A histidine on one of the target's strands sits amid the contacts made by the starting design, whose last loop runs alongside it and hydrogen bonds to its backbone. The target is a DUF6318 family protein from Arthrobacter, and the design is a 63-residue minibinder with three helices.

Target sequence: MTSPAGRAGETTLPTTTTTTTTTVPPPTTAAVYKPASDTGPAENVPKPVLPAKAQEFSKEGLIAFTEYWYSTLSYAFETGDPEPLMTISAPDCATCEAMKKGVVHGHEGGKWIKGGKMVIGQPSATFHQMEDGTYQAITMARQEQVIYYKADKTVSKDLGVTIAEGDILVATYQEGHWTASTVEHIDGTKTS

Starting binder sequence: MRRIKIDKELLVEFFKSLDPEQQREILKKIGLEPIPNREELWERLYSYMLAAIRPYAFGRRRR

The two are predicted to dock like this:
């Protein structure tokens, strides 16, 4: 009995160890999220979850929906799975379809994409219904560096650093949910 | 491609939500510096931004 608890443990006690041992482990799967790297694709990427707020018919609901839309775009780039993005986007959204094709192609045949996370500002919305029945939100948006890898782990394309610019998201609301009709750049709004 | 009509109040709210340096950078890039008065600012900003909407190509190979 030579281990006095108050002397050895307390004097060397890292503050974090006691808190980490008492914290509830995350209620995660057995699988660990691994971001994409120069050696392989992302693994066990958490699927974005549509927030309850983003389903509300309100200004704040449209803003939350706008944030969610960009999170599904980030997920599509990271995983090559565009289904969450396409589920909340209109079938005739040409921009959305082009994004789907790009991320599917970028991940086919052992290829993958590193980076590409969307970083947005706080969306603005007035909650005014336009004459065509749509609602609009505008946000600054940029994409973190996007690097395309071939199956042999060589780089096929590096898009470099992107600059933030304003985007307009046009949406409709029906049967308790928002749907993006299109998302477009507003040229001349680029900022560093 | 289709033309989107931007809600004028939304464009004003968006621009006002930016910090002063971001506002200055945008105005400089679109040739609206110096600004003669506030009513002219909003009309010119609106006209420019409406004409500047373009298809989304952000972060992918091509549309």
């Amino acid at each position: 009995m030579t281990s006095p608890a108050g002397r050895a443990g307390e004097t060397t006690l890292p503050t974090t160890t006691t808190t980490t041992t008492t914290t509830v482990p995350p209620p995660t799967t057995a699988a660990v999220y691994k971001p994409a790297s120069d050696t392989g694709p992302a693994e066990n990427v958490p699927k974005p979850v549509l927030p309850a707020k983003a389903q509300e018919f309100s200004k704040e609901g449209l803003i939350a929906f706008t944030e969610y839309w960009y999170s599904t775009l980030s997920y599509a780039f990271e995983t090559g799975d565009p289904e969450p993005l396409m589920t909340i986007s209109a079938p005739d959204c040409a921009t959305c379809e082009a994004m789907k094709k790009g991320v599917v192609h970028g991940h086919e045949g052992g290829k993958w994409i590193k980076g590409g996370k969307m970083v947005i500002g706080q969306p603005s919305a007035t909650f005014h219904q336009m004459e065509d029945g749509t609602y609009q939100a505008i946000t600054m948006a940029r994409q973190e560096q996007v690097i395309y890898y071939k199956a042999d782990k060589t780089v096929s394309k590096d898009l470099g650093v992107t600059i933030a610019e304003g985007d307009i998201l046009v949406a409709t609301y029906q049967e308790g949910h928002w749907t993006a009709s299109t998302v477009e750049h507003i040229d001349g709004t680029k900022t560093s | 491609m289709r033309r989107i009509k931007i809600d004028k109040e939304l464009l004003v709210e968006f621009f006002k939500s930016l910090d002063p340096e971001q506002q200055r950078e945008i105005l400089k890039k679109i040739g609206l510096e110096p600004i003669p008065n506030r009513e002219e600012l909003w009309e010119r900003l609106y006209s420019y931004m409406l004409a500047a909407i373009r298809p989304y190509a952000f972060g992918r190979r091509r549309r």

All structures and binding effects here come from computation, not measurement. Each mutant is built from, and compared with, the best design so far, called the incumbent. Mutations always refer to the binder.

## Mutant 1: F14V+R54Q

F14V+R54Q is a poorer predicted binder than the starting design. In the first helix, F14 covers target I138, T139 and M140, whereas the smaller valine reaches only I138. In the last loop, glutamine keeps R54's backbone pairing with the histidine, H185, but loses its salt bridges to target E165 and D187. Either loss could be responsible.

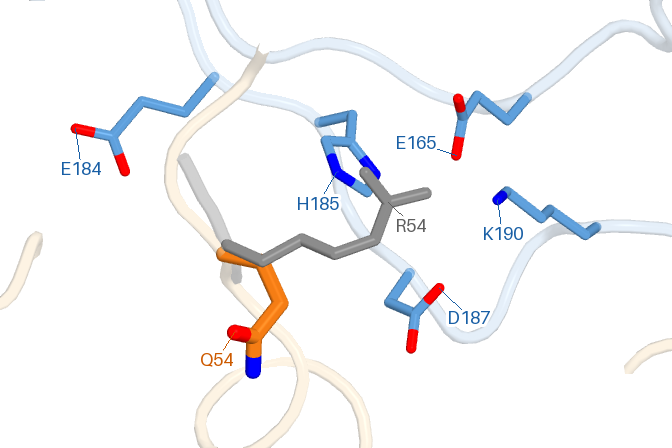
R54Q near target E165, H185 and D187, with the old side chain gray, the new one orange and target residues blue. Here and below, any dashes link polar atoms that lie close in one sampled model; some don't hold up in repeat predictions, and the text doesn't count them.

## Mutant 2: F14M+A57R

With F14M+A57R, the result is a much poorer predicted binder. Methionine keeps target I138 and M140 and adds G166 and T189, but gives up T139. Arginine at loop position 57 loses alanine's backbone hydrogen bond to target H185. A flexible chain may replace a ring badly, or arginine may disturb the loop.

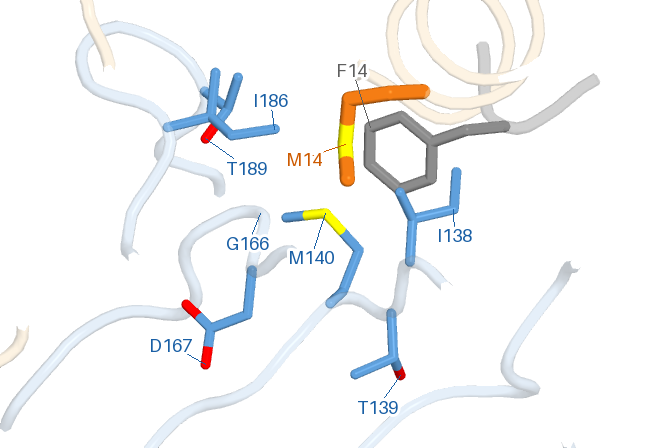
F14M with target I138, T139, M140, G166 and T189.

## Mutant 3: Y46H+Y56M

Y46H+Y56M is a better predicted binder and becomes the incumbent. Position 46, in the third helix, has no lasting target contact with either residue. In the following loop, M56 gives up tyrosine's contacts with target M99 and D167, but reaches W69 and forms a backbone hydrogen bond to T95. Methionine may fit this partly nonpolar spot more easily, although neither mutation is tested alone.

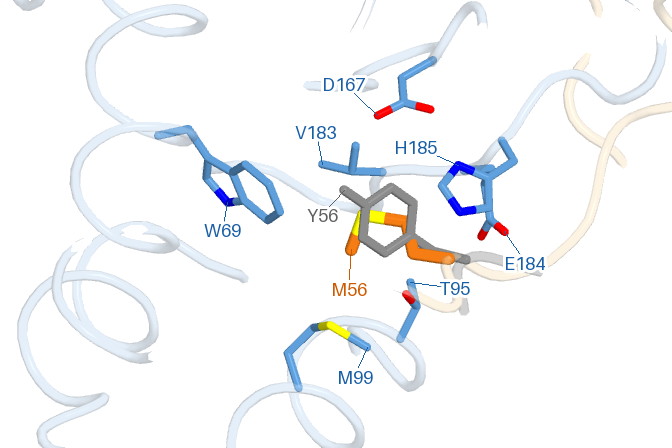
Y56M among target W69, T95, M99, D167 and H185.

## Mutant 4: L10Q

L10Q alone makes a far poorer predicted binder. L10, in the first helix, nestles against target S124 to T126 and Q136 to I138. Glutamine forms hydrogen bonds to S124 and T126 but loses Q136 and A137. The new bonds apparently cannot repay the cost of replacing a snug nonpolar side chain with an amide that must shed water.

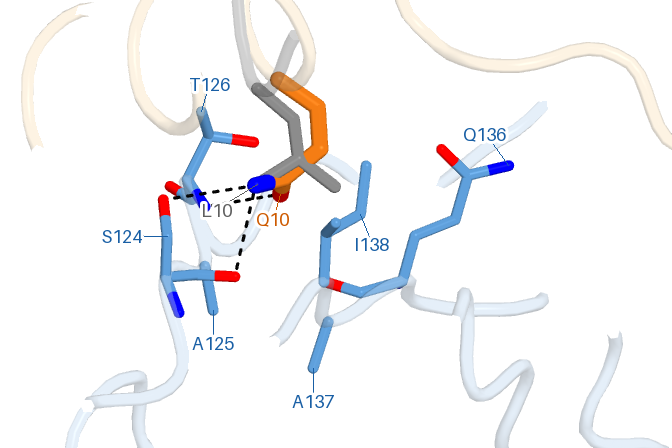
L10Q between target S124 to T126 and Q136 to I138.

## Mutant 5: E13M

E13M is neither a better nor a poorer predicted binder, and the incumbent stays. E13, in the first helix, only grazes target S124 to T126, while methionine rests against S124 and A125. Extra contact at this edge seems to be worth little.

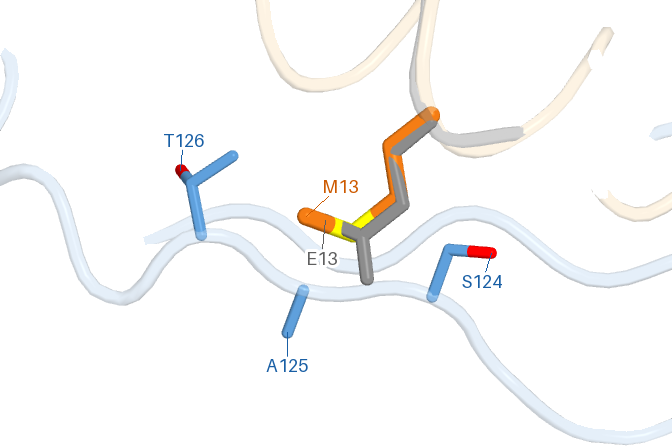
E13M beside target S124, A125 and T126.

## Mutant 6: A52S

A better predicted binder comes from A52S, which is carried forward. At the end of the third helix, alanine already pairs its backbone with that of target D187. Serine keeps this pairing and, though it loses contact with I186, adds hydrogen bonds to the backbone of D187 and G188. A small hydroxyl probably suits these nearby peptide groups.

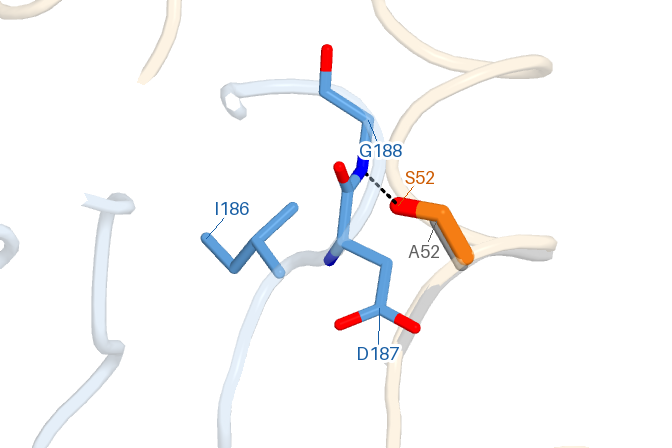
A52S next to target I186, D187 and G188.

## Mutant 7: K29N+P34G

K29N+P34G is a better predicted binder and replaces the incumbent. In the second helix, asparagine hydrogen bonds to the backbone of target K190, just as lysine does. Loop position 34 has no sustained target contact before or after. Elsewhere, binder E25 gains hydrogen bonds to target S192, and binder F58 trades target Y70 and L73 for G102. Contacts at the mutated positions do not explain the gain.

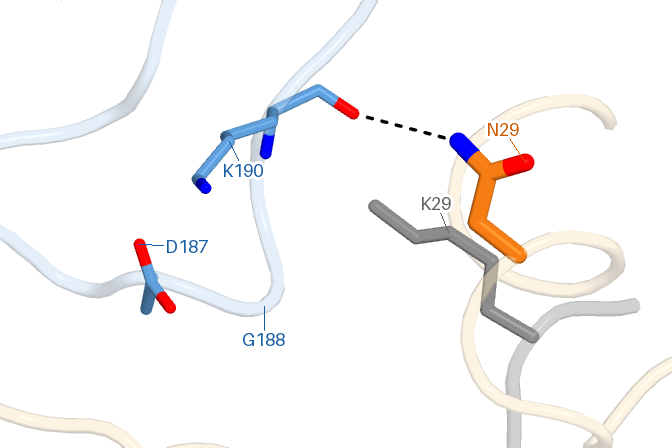
K29N near target D187, G188 and K190.

## Mutant 8: M1F+L11N

The pair M1F+L11N gives a poorer predicted binder. The terminal residue makes no lasting target contact in either form, and position 11, in the first helix, only brushes target I138 in both. However, binder S52 loses its added hydrogen bonds to target D187 and G188. The effect may be indirect, since asparagine supports a helix less well than leucine.

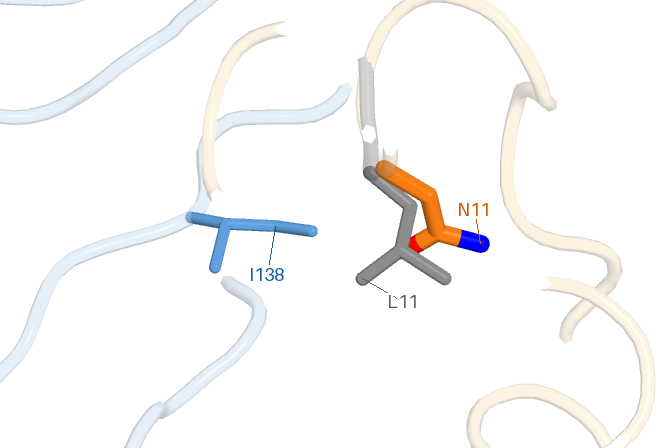
L11N beside target I138.

## Mutant 9: E13S+R62Y

As a predicted binder, E13S+R62Y is level with the incumbent, which is retained. Serine, like glutamate, hardly meets the target. In the tail, R62 lies against target V161, whereas tyrosine contacts I163 and hydrogen bonds to H185. This exchange brings no evident advantage.

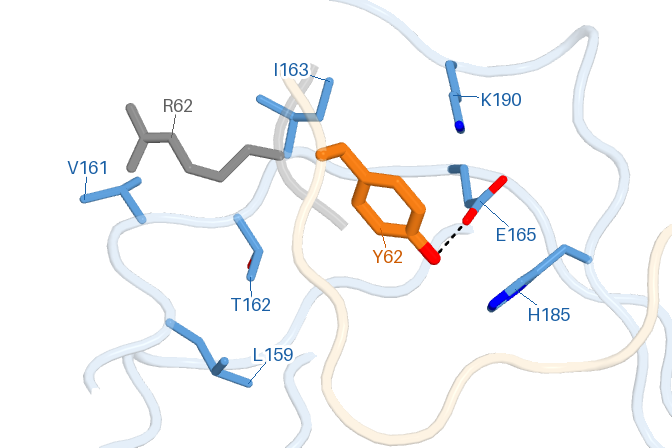
R62Y with target V161, I163 and H185.

## Mutant 10: L10R+E25P

L10R+E25P is a much poorer predicted binder. Arginine keeps only target T126 of leucine's partners, proline loses E25's contact with target T191 and hydrogen bonds to S192, and the binder shifts on the target. A charge at position 10 plausibly shares glutamine's drawback, but proline can also distort the second helix, so the blame cannot be divided.

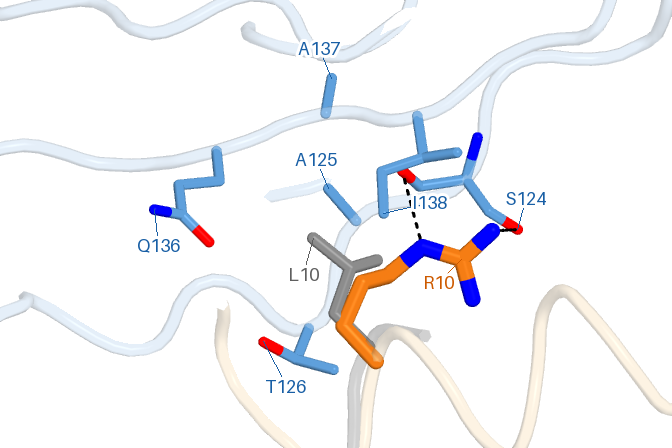
L10R with target S124 to T126 and Q136 to I138.

## Mutant 11: E13M+F14W

Combining E13M+F14W yields a far poorer predicted binder. M13 touches target S124 and T126. Tryptophan retains target I138 and M140 but not T139, and binder E25 loses its hold on target T191 and S192. Because E13M alone makes little difference in an earlier incumbent, suspicion falls on the larger ring, which may displace the second helix.

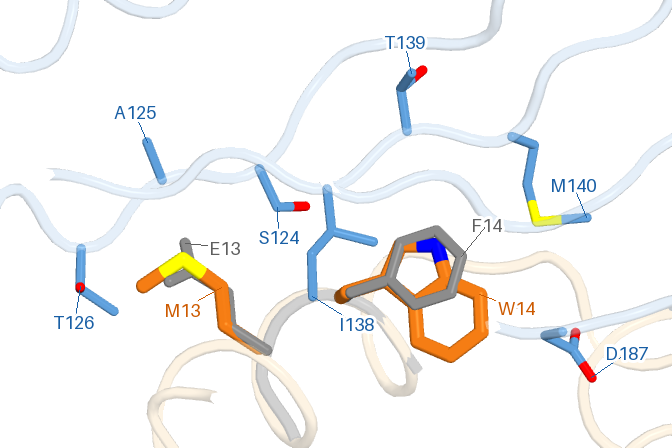
F14W and E13M beside target S124 to T126 and I138 to M140.

## Mutant 12: I30Y+S52N

I30Y+S52N is about as good a predicted binder as the incumbent and is not adopted. In the second helix, tyrosine keeps isoleucine's contact with target G188 and adds a hydrogen bond to the D187 backbone. Asparagine preserves the backbone pairing at position 52 but loses serine's extra hydrogen bonds. The gain and loss may cancel.

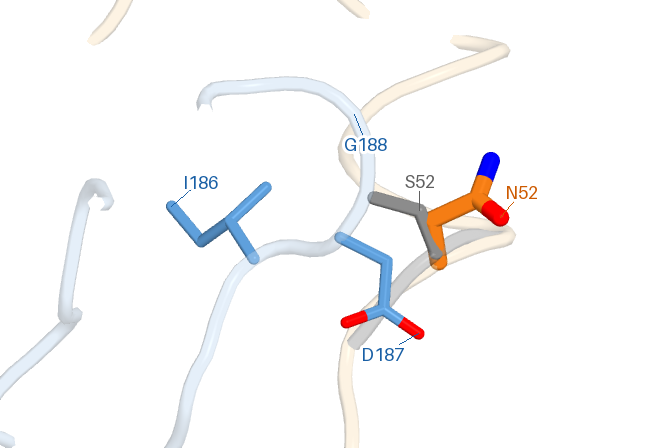
S52N next to target I186, D187 and G188.

## Mutant 13: R54S+F58H

R54S+F58H leaves predicted binding essentially unchanged, so the incumbent stands. By this stage R54 no longer forms its original salt bridges, and serine keeps the backbone pairing with target H185 while hydrogen bonding to D187. In the same loop, histidine retains F58's contacts with target F77, M99, G102 and V103 and hydrogen bonds to Y148. Both substitutions seem to preserve what matters locally.

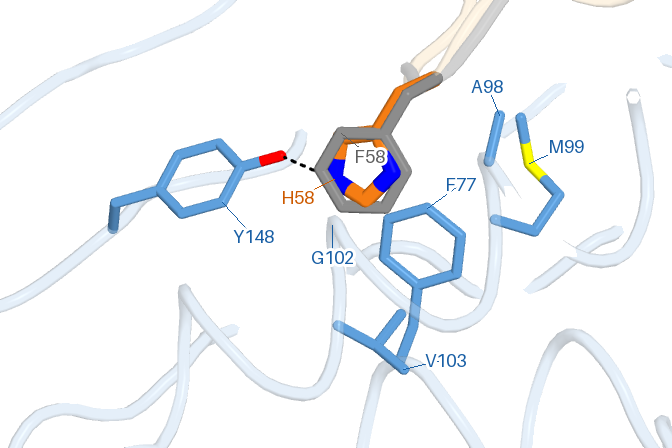
F58H among target F77, M99, G102, V103 and Y148.

## Mutant 14: D7Y+P55H

A poorer predicted binder results from D7Y+P55H. D7, just before the first helix, hydrogen bonds to target T126 and H128, whereas tyrosine merely lies against them. In the last loop, histidine turns proline's glancing approach into contact with target T95 and a hydrogen bond to E184. The loss of aspartate's bonds or of proline's rigidity could outweigh that gain.

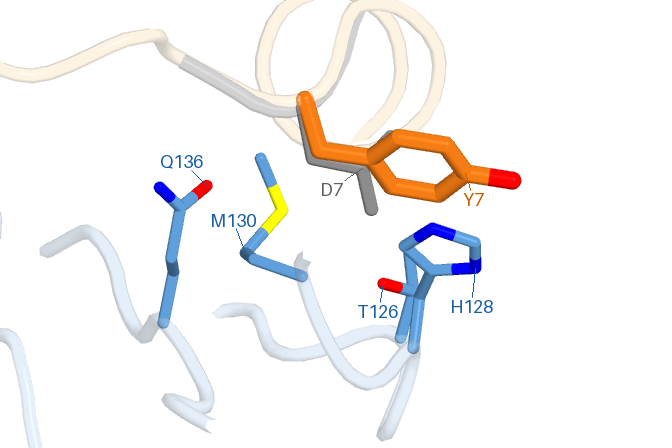
D7Y with target T126, H128, M130 and Q136.

## Mutant 15: I26A

I26A is a much poorer predicted binder. From the second helix, isoleucine presses against target T189 and T191, while alanine reaches neither and only skims G188. Binder S52 also loses its added hydrogen bonds. The branched side chain probably both covers the threonines and steadies this stretch of the target against the binder.

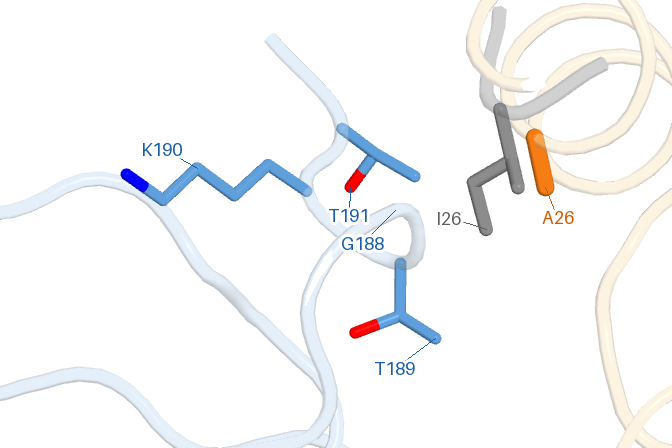
I26A near target G188, T189, K190 and T191.

## The resulting design

The best design is mutant 7, carrying K29N+P34G+Y46H+A52S+Y56M. It is a far better predicted binder than the start, and its interface is modelled with confidence.

Final binder sequence: MRRIKIDKELLVEFFKSLDPEQQREILKNIGLEGIPNREELWERLHSYMLASIRPMAFGRRRR

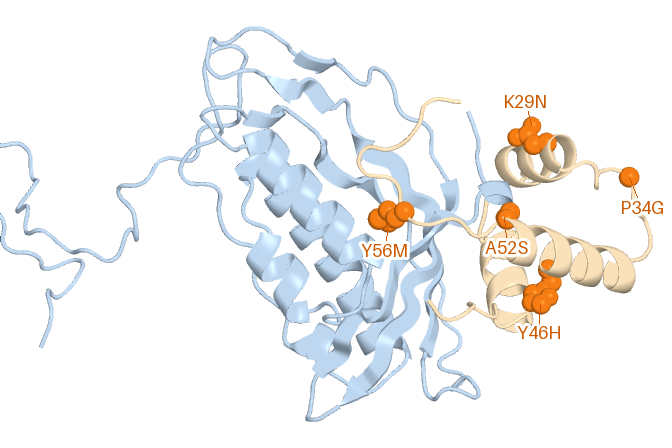
The final complex, with the target pale blue, the binder pale orange and side chains that differ from the start as orange spheres.

## What this target wants

The predictions favor well-fitted nonpolar side chains at the main anchors: leucine at binder position 10 against target S124 to T126 and Q136 to I138, and isoleucine at 26 against T189 and T191. They also favor phenylalanine at 14 over target I138 to M140, although its replacements are tested only in pairs. Methionine at 56, near target W69, belongs to an improved pair, and either ring tried at 58 fits near target F77 and M99.

Among polar contacts, the predictions favor serine at 52 facing the backbone of target D187 and G188. The best design also keeps D7's hydrogen bonds to target T126 and H128, E25's to S192, and backbone bonds from positions 54 and 57 to H185. Its R60 forms salt bridges with target E165 and D167, but is never varied.

Positions 13 and 62 appear tolerant. The predictions argue against polar or charged residues at 10, trimming 26 to alanine, replacing F14, and assuming that an added hydrogen bond compensates for lost nonpolar contact.